Engineer: A glutamate stands out on this target's sheet, right beside a patch of isoleucines, leucines and valines. The target is a Nocardia pyridoxamine 5'-phosphate oxidase family protein: MGKRVVGTGSESSGDPRALSLVAALELLGYASAGRLIYIRHALPTLHPAGHLLEGGDLIVFLAATASLGPQRQVVSYQADPLDPATGLRWCVLVTGISNEITDPAEQRHYRTVMPLVAGARPRLLRIHPELAERIADLDGVNER

Our starting design is a 76-residue minibinder: SDEKTAKALKDELREIQKNPTEEKVKDFKKVLKKAADGTKSKQLKENLESVIKHLTPENVEIYYIYLRILYVQYRN

A model of the two together, with the target as the first chain:
């Protein structure tokens, strides 16, 4: 196991909360679970979820009973990775367009590699991140 | 989507998250209204109008992630 240095991505205004998409995905790679946030009936809904990285995309595993509709829609995903290079825990938020993975071969692949089963046949989402940020300084409860 | 309005949404959302005062929330609602009037998406318009009605300095934190979702919807 080697230490990794999280690269500082290019930030548009020097905002300490801004992350490059590459840096955000790298941090998310140090966690396996988080929370999916989506809109249902004009209200935010939060649901526990697991995740994997696939290139520039985030693959999310969601309980079949979750209220998220199957259509393409914008969602956010939040997790609390521990950065091994610094020992600090970050609260990372990515936001992007989700599409449900319906191809049987892809479903079989991701179900083989995912560490968590959320009931019978979890739903699989592919999220293409468009925004990323760190929000840890809002709560200050990253130490557990 | 209007790029000027999109930039204002992104910038002002960051500002109210940093320091959610009555004045900043009021200014942000003006930008939300421009976005709501300018979108052809019925669902996005309804969601933006709902935020305008309910957003306060006290609940900005609760709305922040939702507003980032609406921003990305507005741009796409």
């Amino acid at each position: 196991m080697g230490k990794r240095v999280v690269g500082t991505g290019s930030e548009s205004s020097g905002d300490p909360r801004a992350l490059s998409l590459v840096a955000a995905l790298e941090l998310l790679g140090y966690a396996s679970a988080g929370r999916l946030i989506y809109i249902r009936h004009a209200l935010p809904t939060l649901h526990p979820a697991g995740h994997l990285l696939e290139g520039g995309d985030l693959i999310v595993f969601l309980a079949a009973t979750a209220s998220l509709g199957p259509q393409r829609q914008v969602v956010s995903y939040q997790a609390d990775p521990l950065d091994p290079a610094t020992g600090l825990r970050w609260c990372v938020l990515v936001t992007g367009i989700s599409n449900e993975i319906t191809d049987p071969a892809e479903q079989r692949h991701y179900r083989t590699v995912m560490p968590l089963v959320a009931g019978a046949r979890p739903r699989l989402l592919r999220i293409h991140p468009e925004l990323a940020e760190r929000i840890a300084d809002l709560d200050g409860v990253n130490e557990r | 989507s209007d790029e000027k309005t999109a930039k204002a949404l992104k910038d002002e959302l960051r500002e109210i998250q940093k320091n959610p005062t009555e004045e900043k929330v009021k200014d942000f609602k003006k930008v939300l209204k421009k976005a709501a009037d300018g979108t052809k998406s019925k669902q996005l318009k309804e969601n933006l109008e709902s935020v305008i009605k309910h957003l306060t300095p006290e609940n900005v934190e609760i709305y922040y992630i939702y507003l980032r979702i609406l921003y990305v919807q507005y741009r796409n």

Analyst: That glutamate is the target's E133, and the binder's fourth helix lies across it and the patch. Every structure, gain, loss and tie here is computed rather than measured. Each step is compared with the template, the best design so far.

Engineer: Take Y66D and R68K. Binder Y66 rests on target I39 and P44 and hydrogen-bonds to the A42 backbone, while binder R68 touches target L131 and salt-bridges E133.

Analyst: A large predicted loss, with no reliable pose. Aspartate probably cannot replace the ring's nonpolar surface and reach, though lysine may share the blame.

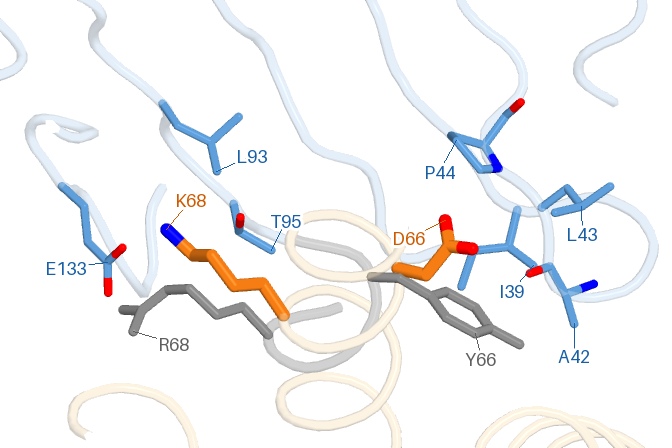
R68K and Y66D near target I39, P44 and E133, with old side chains gray, new ones orange and target residues blue. Dashes in these pictures mark polar contacts in a single prediction; some don't hold up in repeat predictions, and the text doesn't count them.

Engineer: What about R68L, at that same salt bridge, with L70I, where the leucine grazes target I39?

Analyst: The calculation strongly favors them, and both enter the template. The pose shifts, L68 packs against target E133, and binder R14 takes over the salt bridge. I70 still only grazes target I39. Leucine may suit this largely nonpolar face better, but neither replacement is isolated.

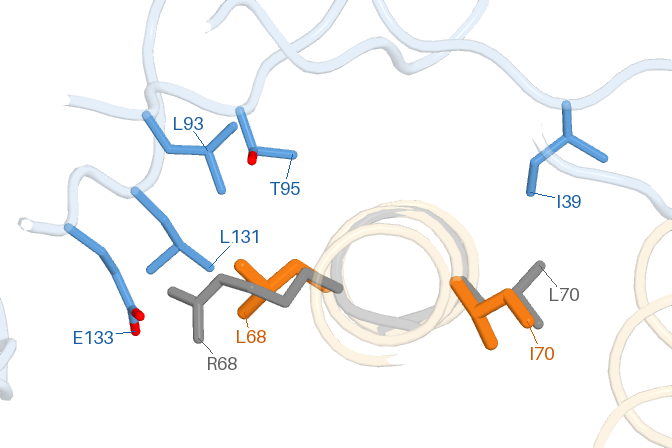
R68L and L70I near target I39, L131 and E133.

Engineer: Next are K18L and I65Y. Binder K18 brushes target D15, and binder I65 sits on target I37 and L93.

Analyst: They are heavily disfavored, leaving no dependable pose. Tyrosine may be too bulky for that spot.

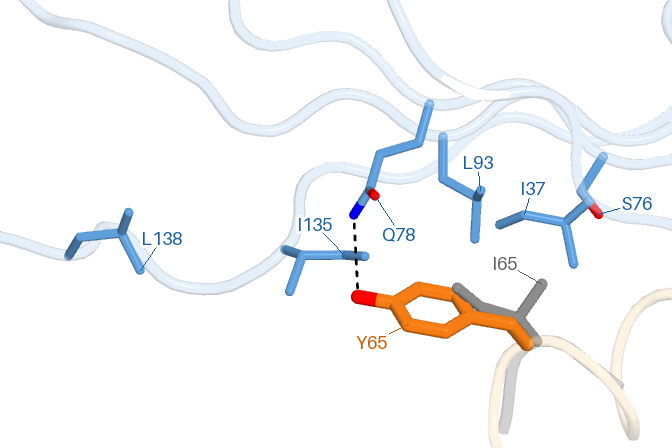
I65Y near target I37 and L93.

Engineer: And I65W with I69L? Besides that I65 contact, binder I69 nestles among target I37, I39, V74, V75 and S76.

Analyst: The predicted loss is large, and the pose uncertain. Another ring at 65 could crowd the sheet, and even leucine's different branching might spoil the fit at 69.

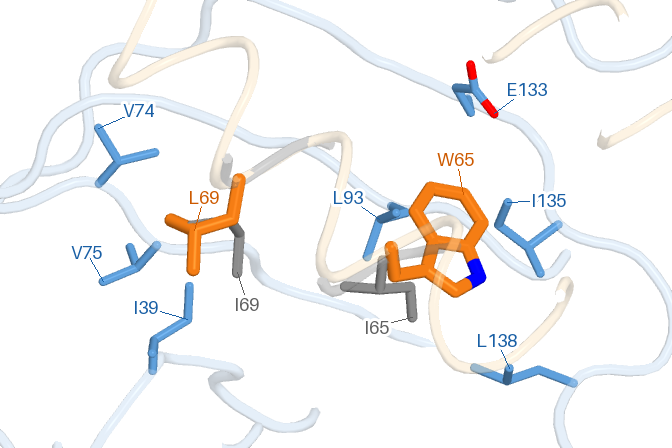
I69L and I65W, overlaid on the template's pose, near target I39, V74 and L93.

Engineer: In the first helix, Q17Y and K18R? Binder Q17 leans on target R17, and binder K18 skims target D15.

Analyst: The prediction is essentially unchanged, so the template stays. Y17 just reaches target I135, and R18 just reaches target R17, probably too lightly to matter.

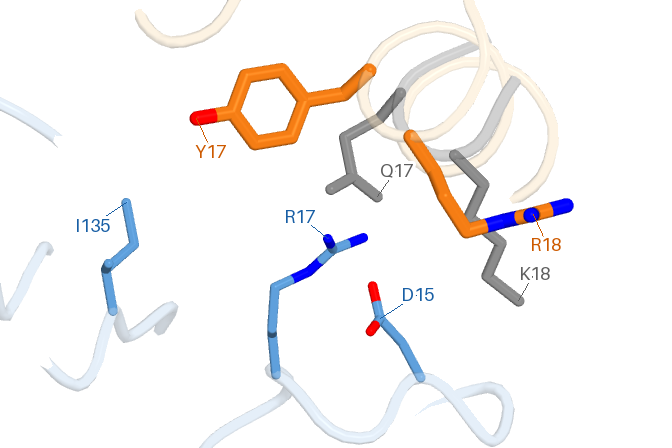
Q17Y and K18R near target D15, R17 and I135.

Engineer: How about N47F and E61G? Binder N47 lightly touches target I39 and A42, and binder E61 has no lasting contact.

Analyst: The calculation disfavors the pair. F47 packs against both target residues, and binder Y66 gains target I37, but binder I69 loses target I39. The ring may disturb existing packing, or glycine may loosen the fourth helix.

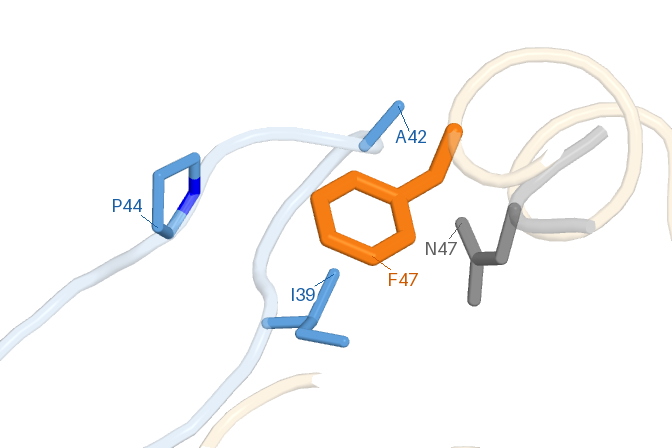
N47F near target I39, A42 and P44.

Engineer: Then E49L and L68I? Binder E49 makes no consistent contact, while binder L68 lies against target E133.

Analyst: A predicted tie, so neither is kept. L49 remains off the interface, and I68 packs on target T95 and L131 instead. Either aliphatic shape seems acceptable at 68.

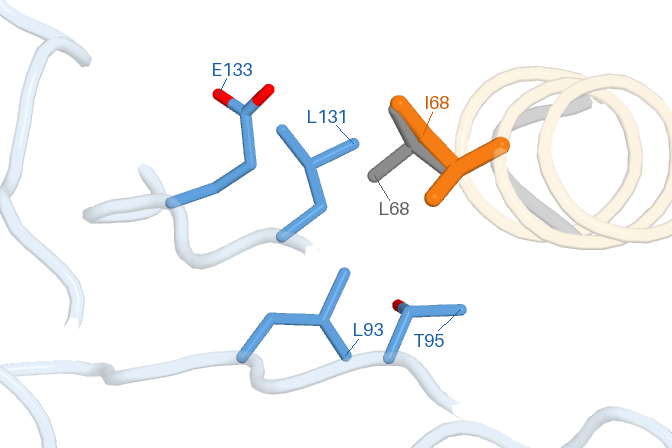
L68I near target T95, L131 and E133.

Engineer: Consider E61K and Y63W. Neither old residue steadily touches the target.

Analyst: This is a predicted gain, and both are carried forward. W63 reaches target P44, while K61 has no steady partner. Binder S50 now hydrogen-bonds to the target's A42 backbone and binder Y66 adds target L43, though binder Q17 loses its packing on target R17. A broad ring against proline plausibly helps seat this loop, but the charge reversal could contribute.

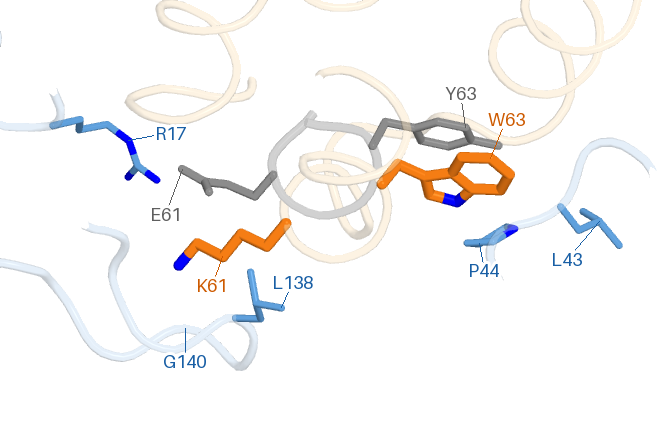
Y63W and E61K near target L43, P44 and L138.

Engineer: Now E46D and L68R. Binder E46 grazes target A42, and binder L68 packs on target E133.

Analyst: They are strongly disfavored. D46 still grazes target A42. R68 touches target L93 and L131 and salt-bridges E133, but binder R14 loses its own bridge there, and binder V72 leaves target E130. Arginine seems merely to displace another partner while bringing charge onto nonpolar surface.

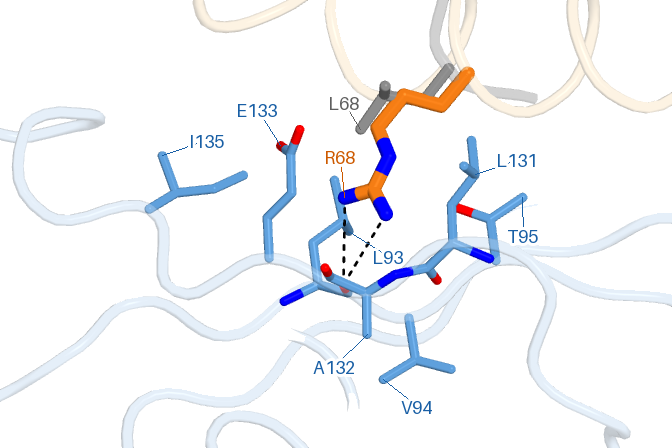
L68R near target L93, L131 and E133.

Engineer: What of L68Y and I69H, replacing the leucine on target E133 and the isoleucine amid target I37, I39 and V74 to S76?

Analyst: A steep predicted loss follows, without a trustworthy pose. Two rings may not fit, and histidine brings polar atoms into a greasy site.

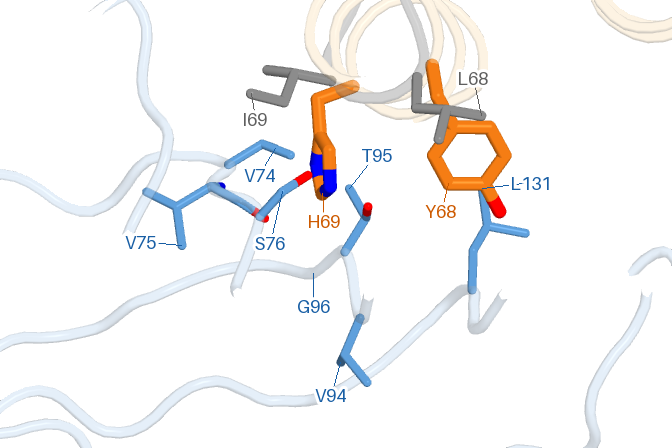
I69H and L68Y, overlaid on the template's pose, near target V74, S76 and L131.

Engineer: Take S50D and Y66W. Both old residues touch target A42 and hydrogen-bond to its backbone, and binder Y66 also covers target I39, L43 and P44.

Analyst: The calculation disfavors this by a wide margin. Both hydrogen bonds vanish, D50 hardly reaches target A42, and W66 keeps only target I39 and A42. Binder N47 also loses target I39. The loop apparently suits two well-placed hydroxyls.

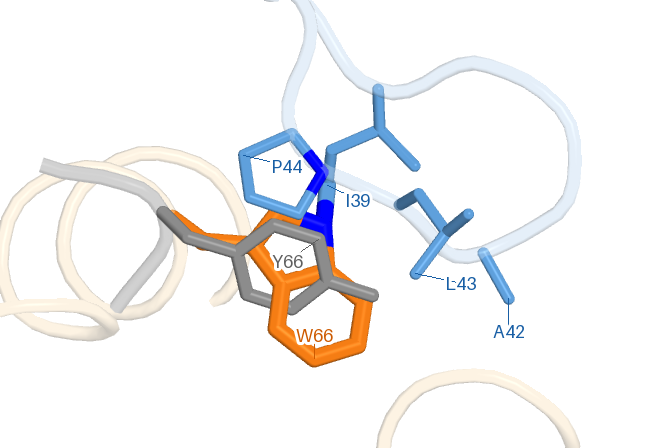
Y66W near target I39, A42, L43 and P44.

Engineer: And L68R with V72H? Binder L68 meets target E133, and binder V72 meets target V74, T95, E130 and L131.

Analyst: The predicted loss is severe, and no pose is credible. Arginine at 68 is again a suspect, and a rigid ring may fit poorly at 72.

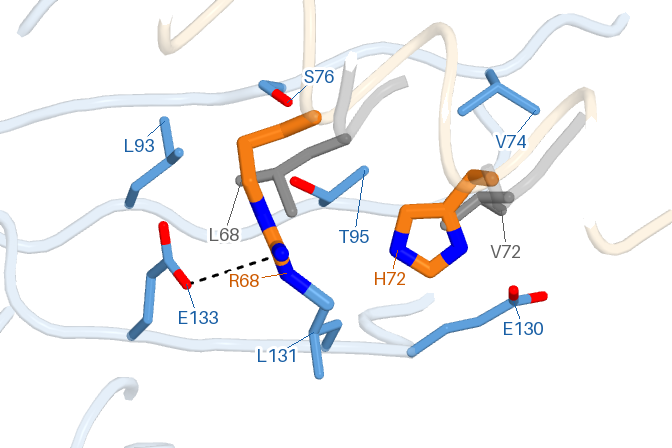
V72H and L68R near target V74, T95, L131 and E133.

Engineer: How do G38K and N47H fare? Binder G38 has no regular contact, and binder N47 rests on target I39.

Analyst: They bring a large predicted loss. K38 stays clear of the target, while H47 packs on target I39 and A42. The contacts don't explain it, though losing glycine could strain the binder's fold.

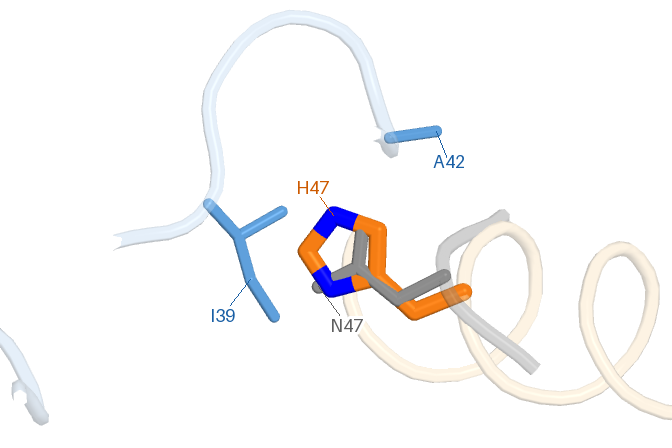
N47H near target I39 and A42.

Engineer: Y64R and I69N? Binder Y64 packs against and hydrogen-bonds to target E133, and binder I69 fills the nonpolar site around target I39 and V74.

Analyst: These are sharply disfavored. The pose moves, and R64 only skims target E133 and I135. N69 touches target I39 and V74, bonding to the latter's backbone, but loses I37, V75 and S76. Binder S50 and Y66 lose their bonds to target A42. One new hydrogen bond seemingly cannot repay the lost fit.

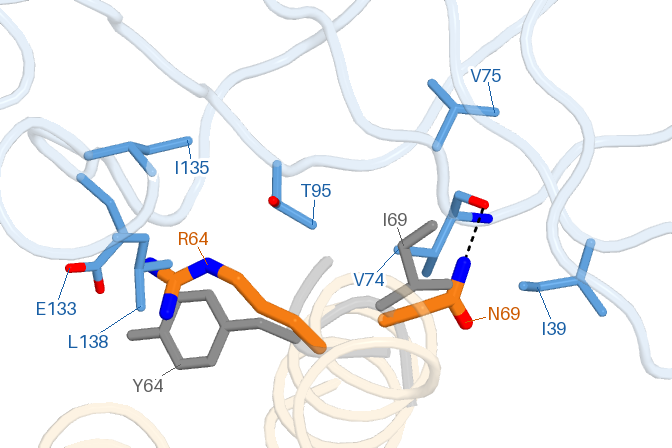
I69N and Y64R near target I39, V74, E133 and I135.

Engineer: What about R14Y and V72E? Binder R14 salt-bridges target D15 and E133, and binder V72 touches target V74, T95, E130 and L131.

Analyst: A large predicted gain puts both in the template. Y14 packs on target R17, which now salt-bridges binder D11 but also lies near binder K10. E72 keeps valine's contacts, perhaps through its flexible carbon stem, despite the like charge of target E130, which loses its hydrogen bond to binder N76. The new arrangement around target R17 may outweigh those costs, but the credit cannot be divided.

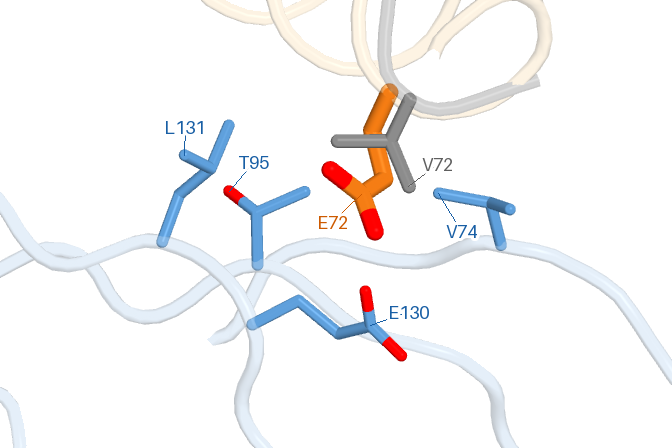
V72E near target V74, T95, E130 and L131.

Engineer: And D11E with Q17E? Binder D11 holds that bridge to target R17, while binder Q17 brushes target D137 and L138.

Analyst: The calculation strongly disfavors them. E11 loses steady contact, and E17 bridges to target R17 instead. Binder Y14 gains a hydrogen bond to target E133, but binder E46 and H54 leave target A42 and L43. Relocating the bridge may pull the binder off that loop.

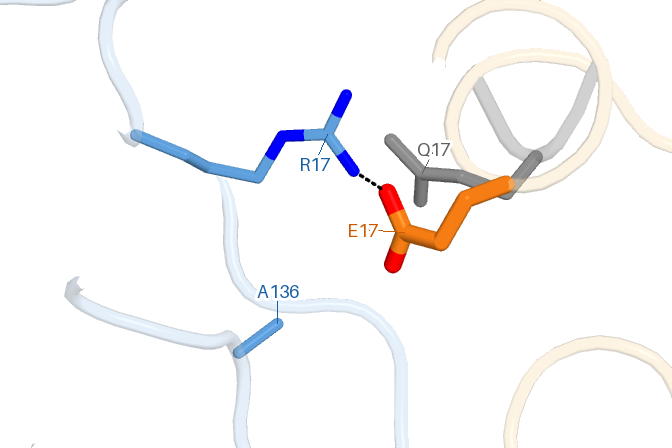
Q17E near target R17 and A136, with the old binder overlaid on the new pose.

Engineer: Which design comes out on top?

Analyst: The one carrying R14Y, E61K, Y63W, R68L, L70I and V72E, a large predicted gain over the start with a confidently modelled interface: SDEKTAKALKDELYEIQKNPTEEKVKDFKKVLKKAADGTKSKQLKENLESVIKHLTPENVKIWYIYLLIIYEQYRN

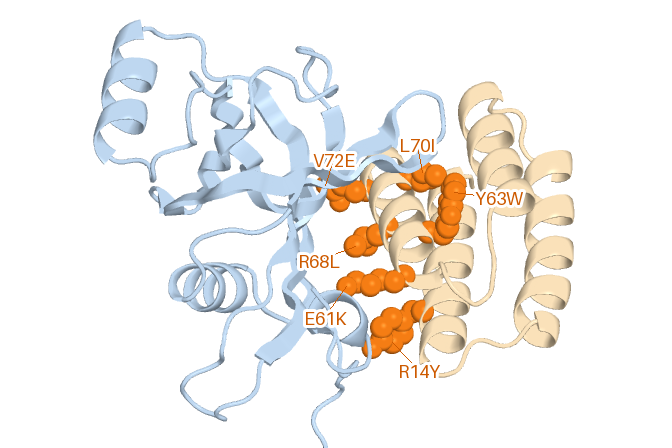
The whole final complex, with the target pale blue, the binder pale orange and side chains differing from the start as orange spheres.

Engineer: So what does this target want?

Analyst: Replacements came in pairs, so individual preferences are inferences. On the sheet, the predictions favor isoleucines at binder 65 and 69 against target I37, I39, V74 and L93, with leucine or isoleucine at 68. Binder Y64 supplies a hydrogen bond to target E133, and glutamate is accommodated at binder 72.

At the target's A42 to P44 loop, they favor hydroxyls from binder S50 and Y66, with a broad ring at 63. Around target R17, they favor binder Y14 and the short acid D11.

They argue against rings at binder 47, 65 or 68, arginine or lysine at 68, polar residues at 69, histidine at 72, and new salt bridges that come at the expense of existing packing.